An arginine stood out at the binding site, a long, positively charged side chain beside a helical patch of leucine, methionine and glutamine. It belonged to a bacterial CHAP domain-containing protein, the target of the nanobody examined here. All structures and outcomes were computed, and none rested on a measured affinity.

Target sequence: MYNKNNGPATTTLSSLALLMAQQQIGQRELPLGSNSGPMVDKYLLSVGLNPGYAWCQAFVYWCFSNAAGRLNYRCPVIRTAGVLDCWNKTSTSQKTTKAAVLKDPSLVLPGHQLILLYGGGKGHTGIVEKAEGQVIYTIEGNSNDTGGREGYEVVRHKRLITDKALCGFIKYN

Starting nanobody: DVQLVESGGGLVQPGGSLRLSCAASESVFRGGIMAWYRQGPGEQRELVAVISDADLTVYADSVKGRFTISRDNAKNMVYLLMSNLRPEDTAVYYCNRLDSDPWGQGTQVTVSS

Modelled complex:
Amino acid sequence: MYNKNNGPATTTLSSLALLMAQQQIGQRELPLGSNSGPMVDKYLLSVGLNPGYAWCQAFVYWCFSNAAGRLNYRCPVIRTAGVLDCWNKTSTSQKTTKAAVLKDPSLVLPGHQLILLYGGGKGHTGIVEKAEGQVIYTIEGNSNDTGGREGYEVVRHKRLITDKALCGFIKYN
Amino acid sequence: DVQLVESGGGLVQPGGSLRLSCAASESVFRGGIMAWYRQGPGEQRELVAVISDADLTVYADSVKGRFTISRDNAKNMVYLLMSNLRPEDTAVYYCNRLDSDPWGQGTQVTVSS
Repeated sequence: MYNKNNGPATTTLSSLALLMAQQQIGQRELPLGSNSGPMVDKYLLSVGLNPGYAWCQAFVYWCFSNAAGRLNYRCPVIRTAGVLDCWNKTSTSQKTTKAAVLKDPSLVLPGHQLILLYGGGKGHTGIVEKAEGQVIYTIEGNSNDTGGREGYEVVRHKRLITDKALCGFIKYN
Repeated sequence: DVQLVESGGGLVQPGGSLRLSCAASESVFRGGIMAWYRQGPGEQRELVAVISDADLTVYADSVKGRFTISRDNAKNMVYLLMSNLRPEDTAVYYCNRLDSDPWGQGTQVTVSS
């Protein structure tokens, strides 16, 4: 998002990807719990998958891929449905670790990708919309803000930089 | 009924300014991300700037700092203020909702001494 209110370091690509994510808020699985639906199927297809898989990483990929296409850029996100796979394959120069964020929360900017890792190869992700001190506001696919039981839609979420699952953030250009 | 009418183009010297206007039907405008595109001679149409219904903006690298997109939601209008124009900004400029196919006629901007 390249406007005067965003401060330093957001790129045109990541800003447009965030706008793509904002446009998708409310997209949901049909039926709930199926990992499928009109747009969910498109997110999964963007990473080469049929319906029925967890799709939070695919959603992030879809947002950046669509933004890149509109700008005639190559998509910078690792093409995968795996959050851990994305983190591991991403260049160290693009990563902001939890330790760095705890020292300086201002390193988290709109358009960065949030990485949560739960162990056992499992993770969750979303795109940062804004950051205010220790609170990170995100747009997340495959999530549920009404009680945290099962992820079935694209929704805004609040995360703390002190979250035990927080691994870090990825910056894209 | 989809309607898009671009205006405000013209001939201008390098370093000059122009303000483009876009009148859109409510069906195109309401709740949408609006955008300006341009197409130069022999080139593909490219995205120039976008603006969300909450006034969040994104600009192509080639126009950052020189162009300003704005919108008036009450009037269903989108604007593009172009400053410090360069010959490479010469193009037909189009507005549209980001995901929409029907296009207006566009407005010609020519930057030449």

Residues were numbered sequentially along each chain, not by an antibody scheme. Each mutant was made from, and compared with, the best nanobody so far, termed the reference.

## Mutant 1: p.Asp99Asn

In CDR3, p.Asp99Asn replaced an aspartate that formed a salt bridge with target Arg70. The mutation was predicted to be deleterious. No reliable binding pose emerged, possibly because the neutral amide could not preserve the charge pairing.

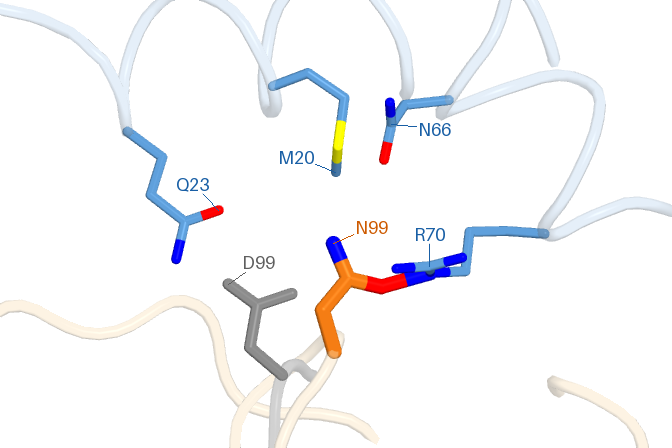
The p.Asp99Asn site, with the old side chain in gray, the new in orange, and target Met20, Gln23, Asn66 and Arg70 in blue. In every panel, a dashed line is a polar contact in that particular model; the text counts only contacts that most of the models share.

## Mutant 2: p.Thr57Ser

The CDR2 mutation p.Thr57Ser altered a residue that only grazed target Asn3. Its predicted effect was neutral, and the reference was retained. Serine made no persistent contact, suggesting that the lost methyl group had contributed little.

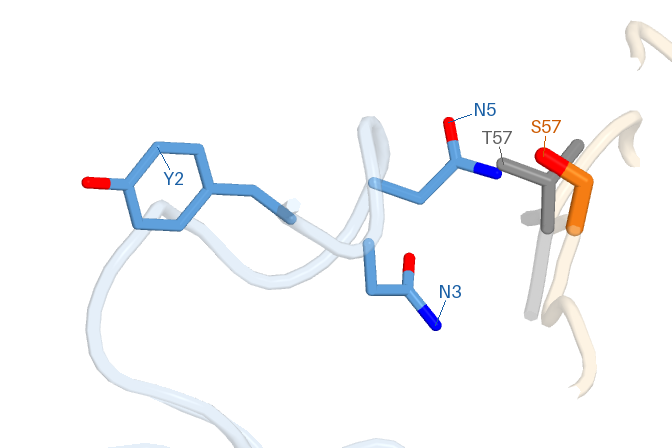
Mutation p.Thr57Ser beside target Tyr2, Asn3 and Asn5.

## Mutant 3: p.Leu56Asn

With p.Leu56Asn, a CDR2 leucine resting on target Leu19 became polar. This was predicted to be neutral and was not kept. Asn56 hydrogen-bonded to target Gln22 and binder Val50 reached target Leu19, but binder Leu98 left target Met20. Gains and losses may have cancelled.

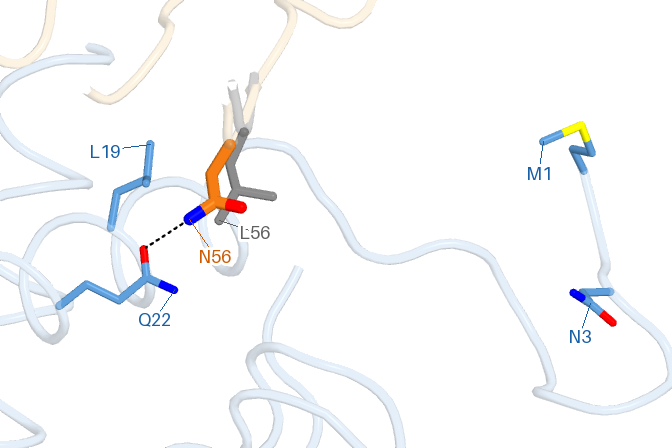
Mutation p.Leu56Asn with target Met1, Asn3, Leu19 and Gln22.

## Mutant 4: p.Leu56His

The same leucine, lying against target Leu19, was replaced in p.Leu56His. A neutral prediction left the reference unchanged. Histidine merely brushed target Leu19 and Gln22, and binder Val58 lost contact with target Thr12. Close packing at position 56 therefore seemed dispensable.

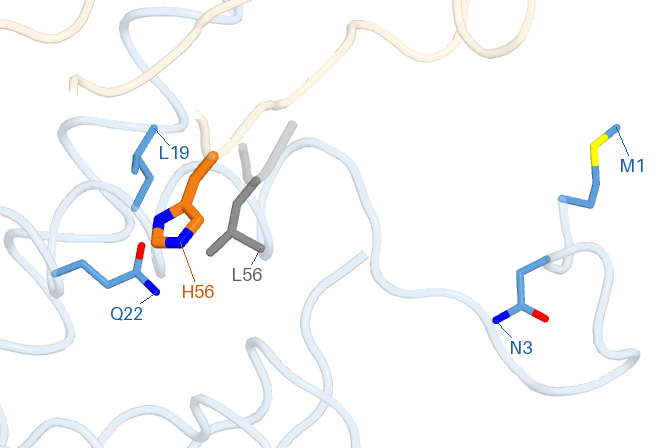
Target Met1, Asn3, Leu19 and Gln22 around p.Leu56His.

## Mutant 5: p.Ile33Val

In CDR1, p.Ile33Val shortened a side chain packed against target Leu19 and Gln23. The change was predicted to be beneficial, and this mutant became the reference. Valine kept both contacts, while binder Leu56 came away from target Leu19. The smaller residue may have fitted more easily, although the contacts alone did not explain the gain.

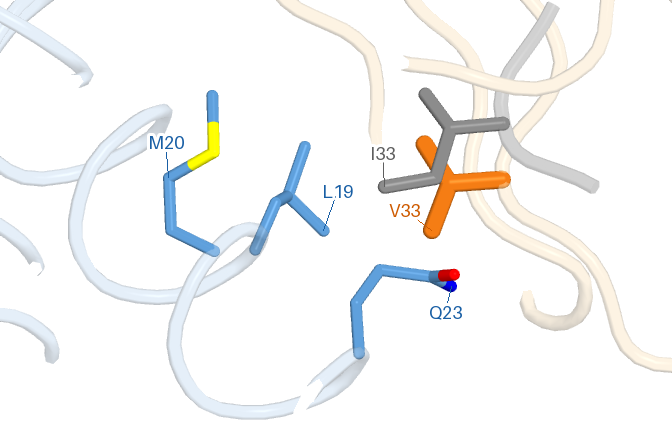
Mutation p.Ile33Val with target Leu19, Met20 and Gln23.

## Mutant 6: p.Asp99Asn

On the Val33 background, p.Asp99Asn again removed the carboxylate paired with target Arg70. The prediction was deleterious. As before, the nanobody could not be placed with confidence, consistent with a need for negative charge here.

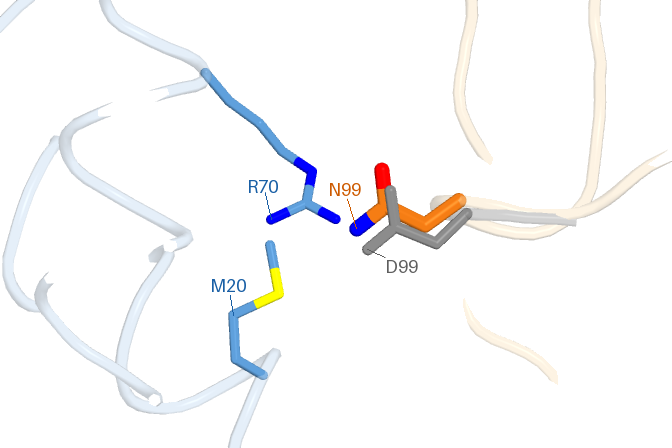
The p.Asp99Asn mutant overlaid on the earlier design's pose, with target Met20 and Arg70.

## Mutant 7: p.Gly32Thr

Mutation p.Gly32Thr added a side chain to a CDR1 glycine in marginal contact with target Gln23. It was predicted to be neutral and was set aside. The pose shifted, but threonine found no stable partner, suggesting a peripheral position.

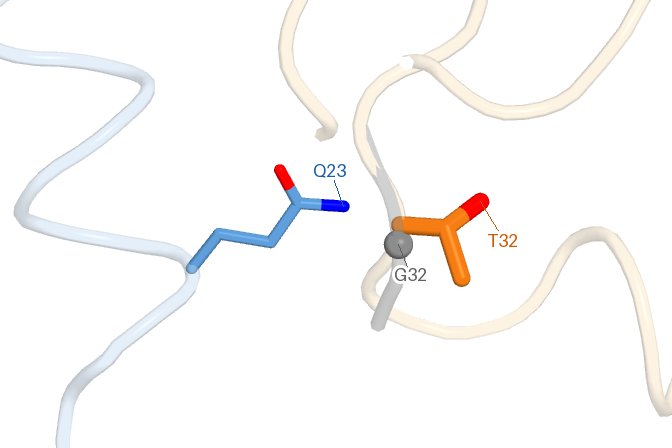
Mutation p.Gly32Thr near target Gln23.

## Mutant 8: p.Ser52Asn

In CDR2, p.Ser52Asn replaced a serine that scarcely reached target Leu19 and Gln22. Predicted to be beneficial, it joined Val33 in the reference. In an adjusted pose, Asn52 lay against Leu19 and hydrogen-bonded to Gln22, while binder Leu56 regained its Leu19 contact. The longer side chain probably brought a polar group within reach of the glutamine.

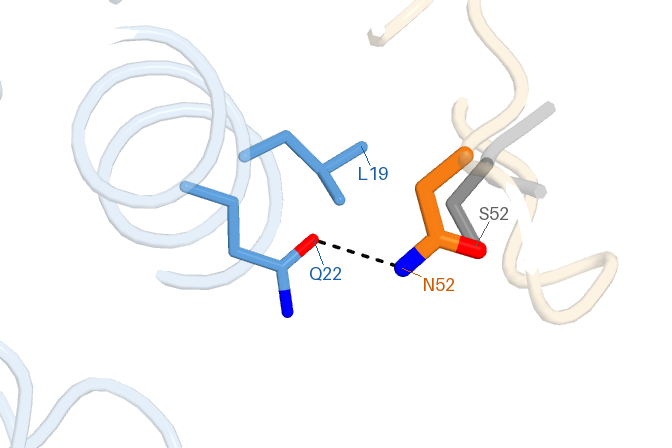
Mutation p.Ser52Asn with target Leu19 and Gln22.

## Mutant 9: p.Val58Ile

Mutation p.Val58Ile enlarged a CDR2 valine that now sat against target Ser15 and Leu16. It was predicted to be strongly deleterious. Ile58 contacted target Ser15 and Leu19, and binder Leu98 gained a backbone hydrogen bond to target Arg70. However, binder Asp99 lost its salt bridge, and Val33 lost both its packing with target Leu19 and its backbone hydrogen bond to target Gln23. One extra carbon apparently disturbed the fit across the interface.

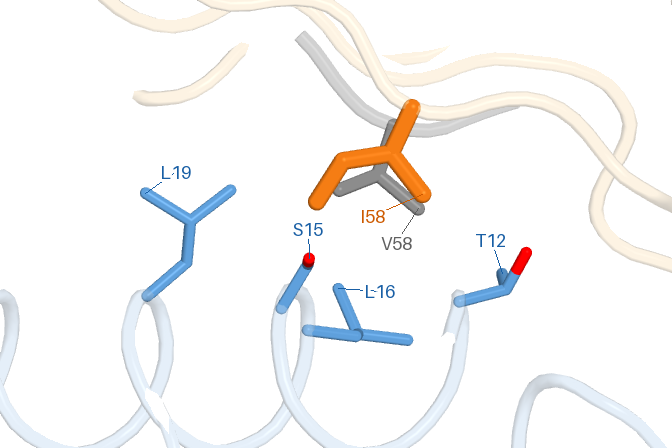
Target Thr12, Ser15, Leu16 and Leu19 around p.Val58Ile.

## Mutant 10: p.Asn52Ile

With p.Asn52Ile, a hydrophobic residue replaced the asparagine that touched target Leu19 and hydrogen-bonded to Gln22. The predicted effect was severely deleterious. No credible pose was obtained, perhaps because isoleucine added branched bulk and could not supply the side-chain hydrogen bond.

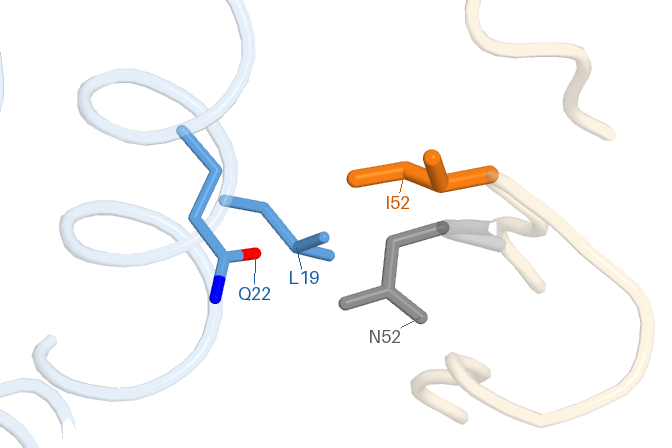
Mutation p.Asn52Ile beside target Leu19 and Gln22.

## Mutant 11: p.Val33Pro

The valine altered by p.Val33Pro packed against target Leu19 and Gln23 and made a backbone hydrogen bond to the latter. Proline was predicted to be highly deleterious. Both packing contacts survived, but the hydrogen bond disappeared and the pose moved. Proline lacks an amide hydrogen and constrains the backbone, and either property could have been responsible.

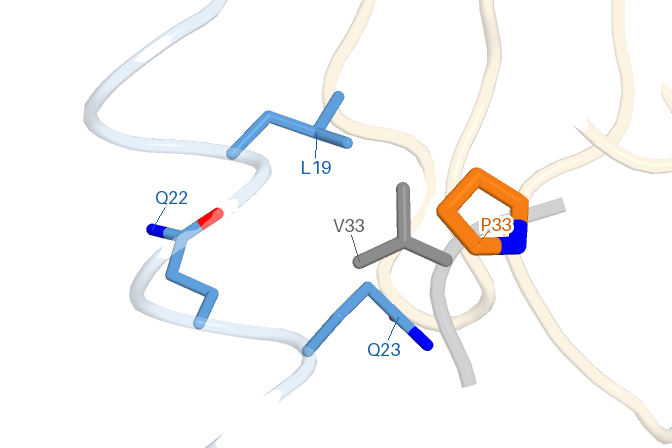
Mutation p.Val33Pro with target Leu19, Gln22 and Gln23.

## Mutant 12: p.Ser100Gly

In CDR3, p.Ser100Gly replaced a serine that lightly touched target Gln23. The mutation was predicted to be deleterious. Glycine made no lasting contact, the nanobody shifted, and its Val33 lost the packing with target Leu19 and the backbone bond to Gln23. Greater loop flexibility may have unsettled these contacts indirectly.

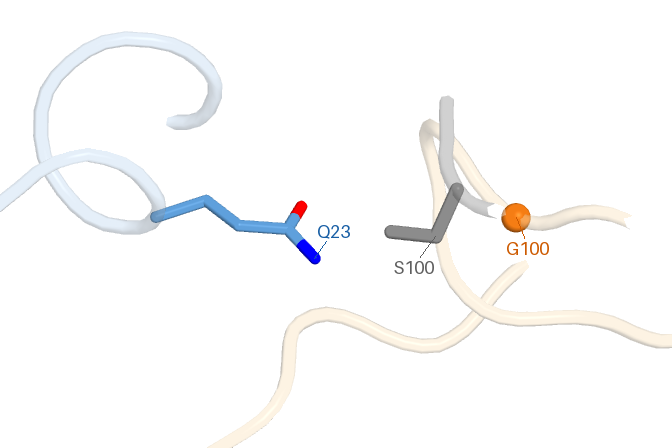
Mutation p.Ser100Gly near target Gln23.

## Mutant 13: p.Val58Pro

Mutation p.Val58Pro exchanged the valine contacting target Ser15 and Leu16 for proline. A strongly deleterious effect was predicted. The complex could not be modelled reliably, plausibly because proline distorted the backbone that presented this position to the helix.

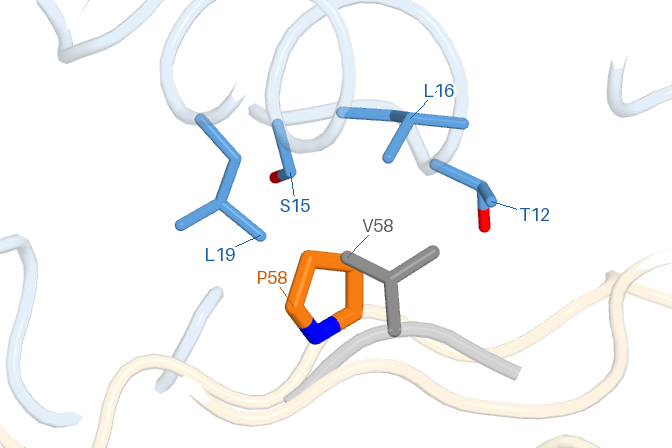
Mutation p.Val58Pro with target Thr12, Ser15, Leu16 and Leu19.

## Mutant 14: p.Leu98Gln

The CDR3 leucine lying against target Met20 became polar in p.Leu98Gln. This was predicted to be severely deleterious. No dependable pose was found, and the likely cause was the cost of burying an amide against a hydrophobic surface.

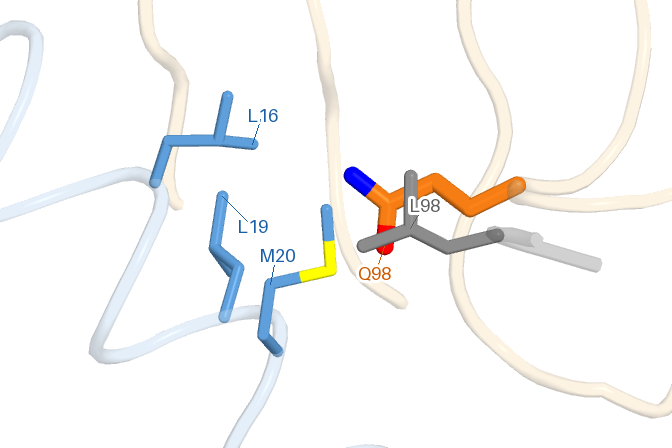
Target Leu16, Leu19 and Met20 around p.Leu98Gln.

## Mutant 15: p.Asp99Glu

Mutation p.Asp99Glu lengthened the acidic residue salt-bridged to target Arg70. It was predicted to be beneficial and entered the reference alongside Val33 and Asn52. Glutamate kept the bridge and also packed against target Met20 and Arg70. Binder Arg45 gained a backbone hydrogen bond with Arg70, and binder Leu98 reached target Leu19. The extra methylene presumably allowed packing and charge pairing together.

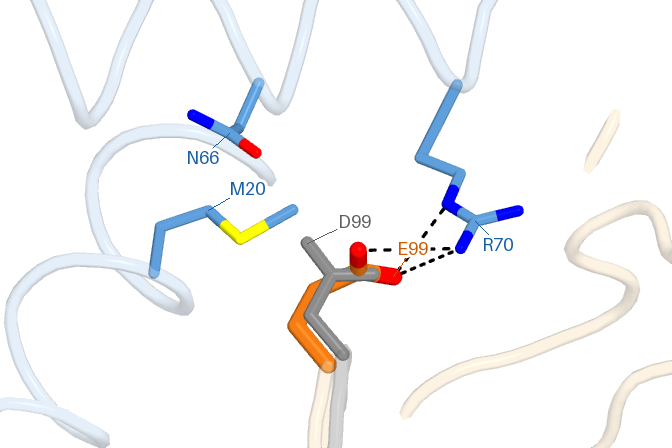
Mutation p.Asp99Glu with target Met20, Asn66 and Arg70.

## Mutant 16: p.Asp53Lys

In CDR2, p.Asp53Lys reversed the charge of a residue with no consistent target contact. The prediction was strongly deleterious. Lysine also found no partner, yet the pose changed. Binder Tyr59 and Asp61 gained hydrogen bonds to target Thr12, and binder Leu98 met target Arg70. Meanwhile, binder Val33 lost its packing with target Gln22, and both Val33 and Arg45 lost their backbone bonds to the target. Local contacts offered no explanation, leaving altered loop shape or electrostatics as possibilities.

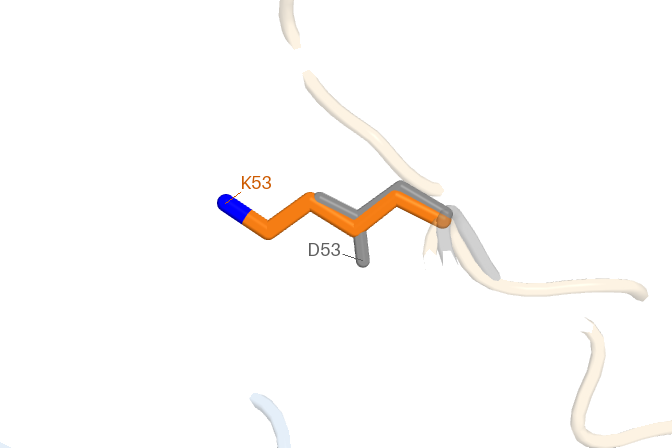
Mutation p.Asp53Lys, with the previous binder overlaid on the new pose and no target residue near enough to draw.

## Mutant 17: p.Glu99Asn

With p.Glu99Asn, a shorter, uncharged residue replaced the glutamate that packed against target Met20 and Arg70 and formed the salt bridge. It was predicted to be highly deleterious. Asparagine still touched Met20 but offered Arg70 only a hydrogen bond. Binder Val33 left target Gln22, and binder Arg45 lost its backbone bond with Arg70. A neutral hydrogen bond appeared to be a poor substitute for the ion pair.

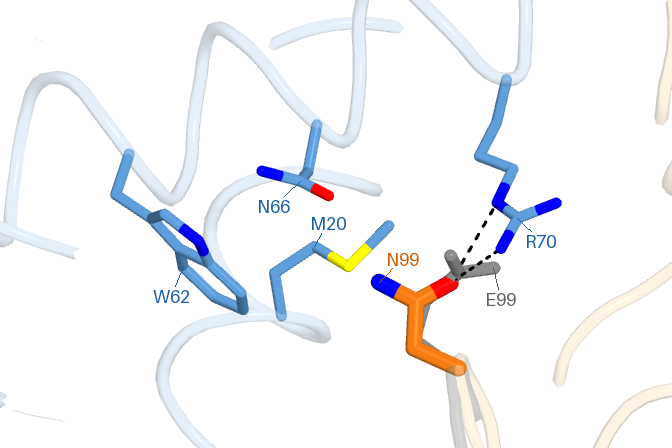
Mutation p.Glu99Asn with target Met20, Trp62, Asn66 and Arg70.

## The resulting design

Mutant 15, carrying p.Ile33Val, p.Ser52Asn and p.Asp99Glu, was the best overall. It was predicted to be far better than the starting nanobody, although its interface was modelled with only moderate confidence.

Final sequence: DVQLVESGGGLVQPGGSLRLSCAASESVFRGGVMAWYRQGPGEQRELVAVINDADLTVYADSVKGRFTISRDNAKNMVYLLMSNLRPEDTAVYYCNRLESDPWGQGTQVTVSS

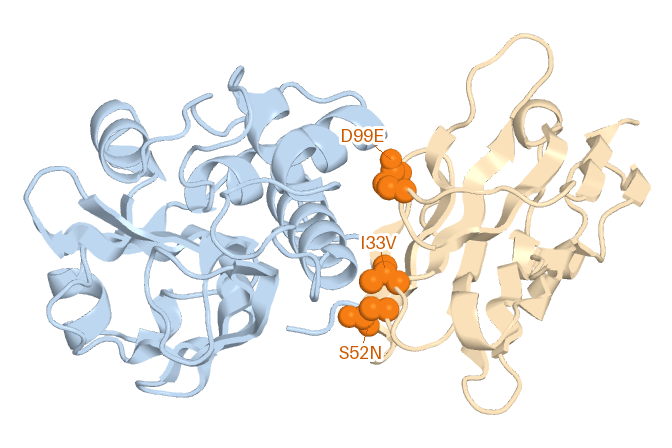
The final complex, with the target in pale blue, the binder in pale orange and side chains differing from the start as orange spheres.

The predictions favored a binder that covered target Leu16, Leu19 and Met20 with closely fitting hydrophobic side chains. Valine was preferred at binder positions 33 and 58 and leucine at 98, with further packing from Leu47, Val50 and the more tolerant position 56. Around this core, they favored an acid at 99 for target Arg70, with glutamate ahead of aspartate, an asparagine at 52 for target Gln22, and a backbone at 33 able to hydrogen-bond to target Gln23.

The changes to avoid in the binder, on the same predictions, were loss of charge at 99, added bulk at 58, proline at 33 or 58, a branched hydrophobic residue at 52 and a polar amide at 98. Sparse contact did not make a position safe to alter: serine at 57 and threonine at 32 were tolerated, whereas lysine at 53 and glycine at 100 were disfavored.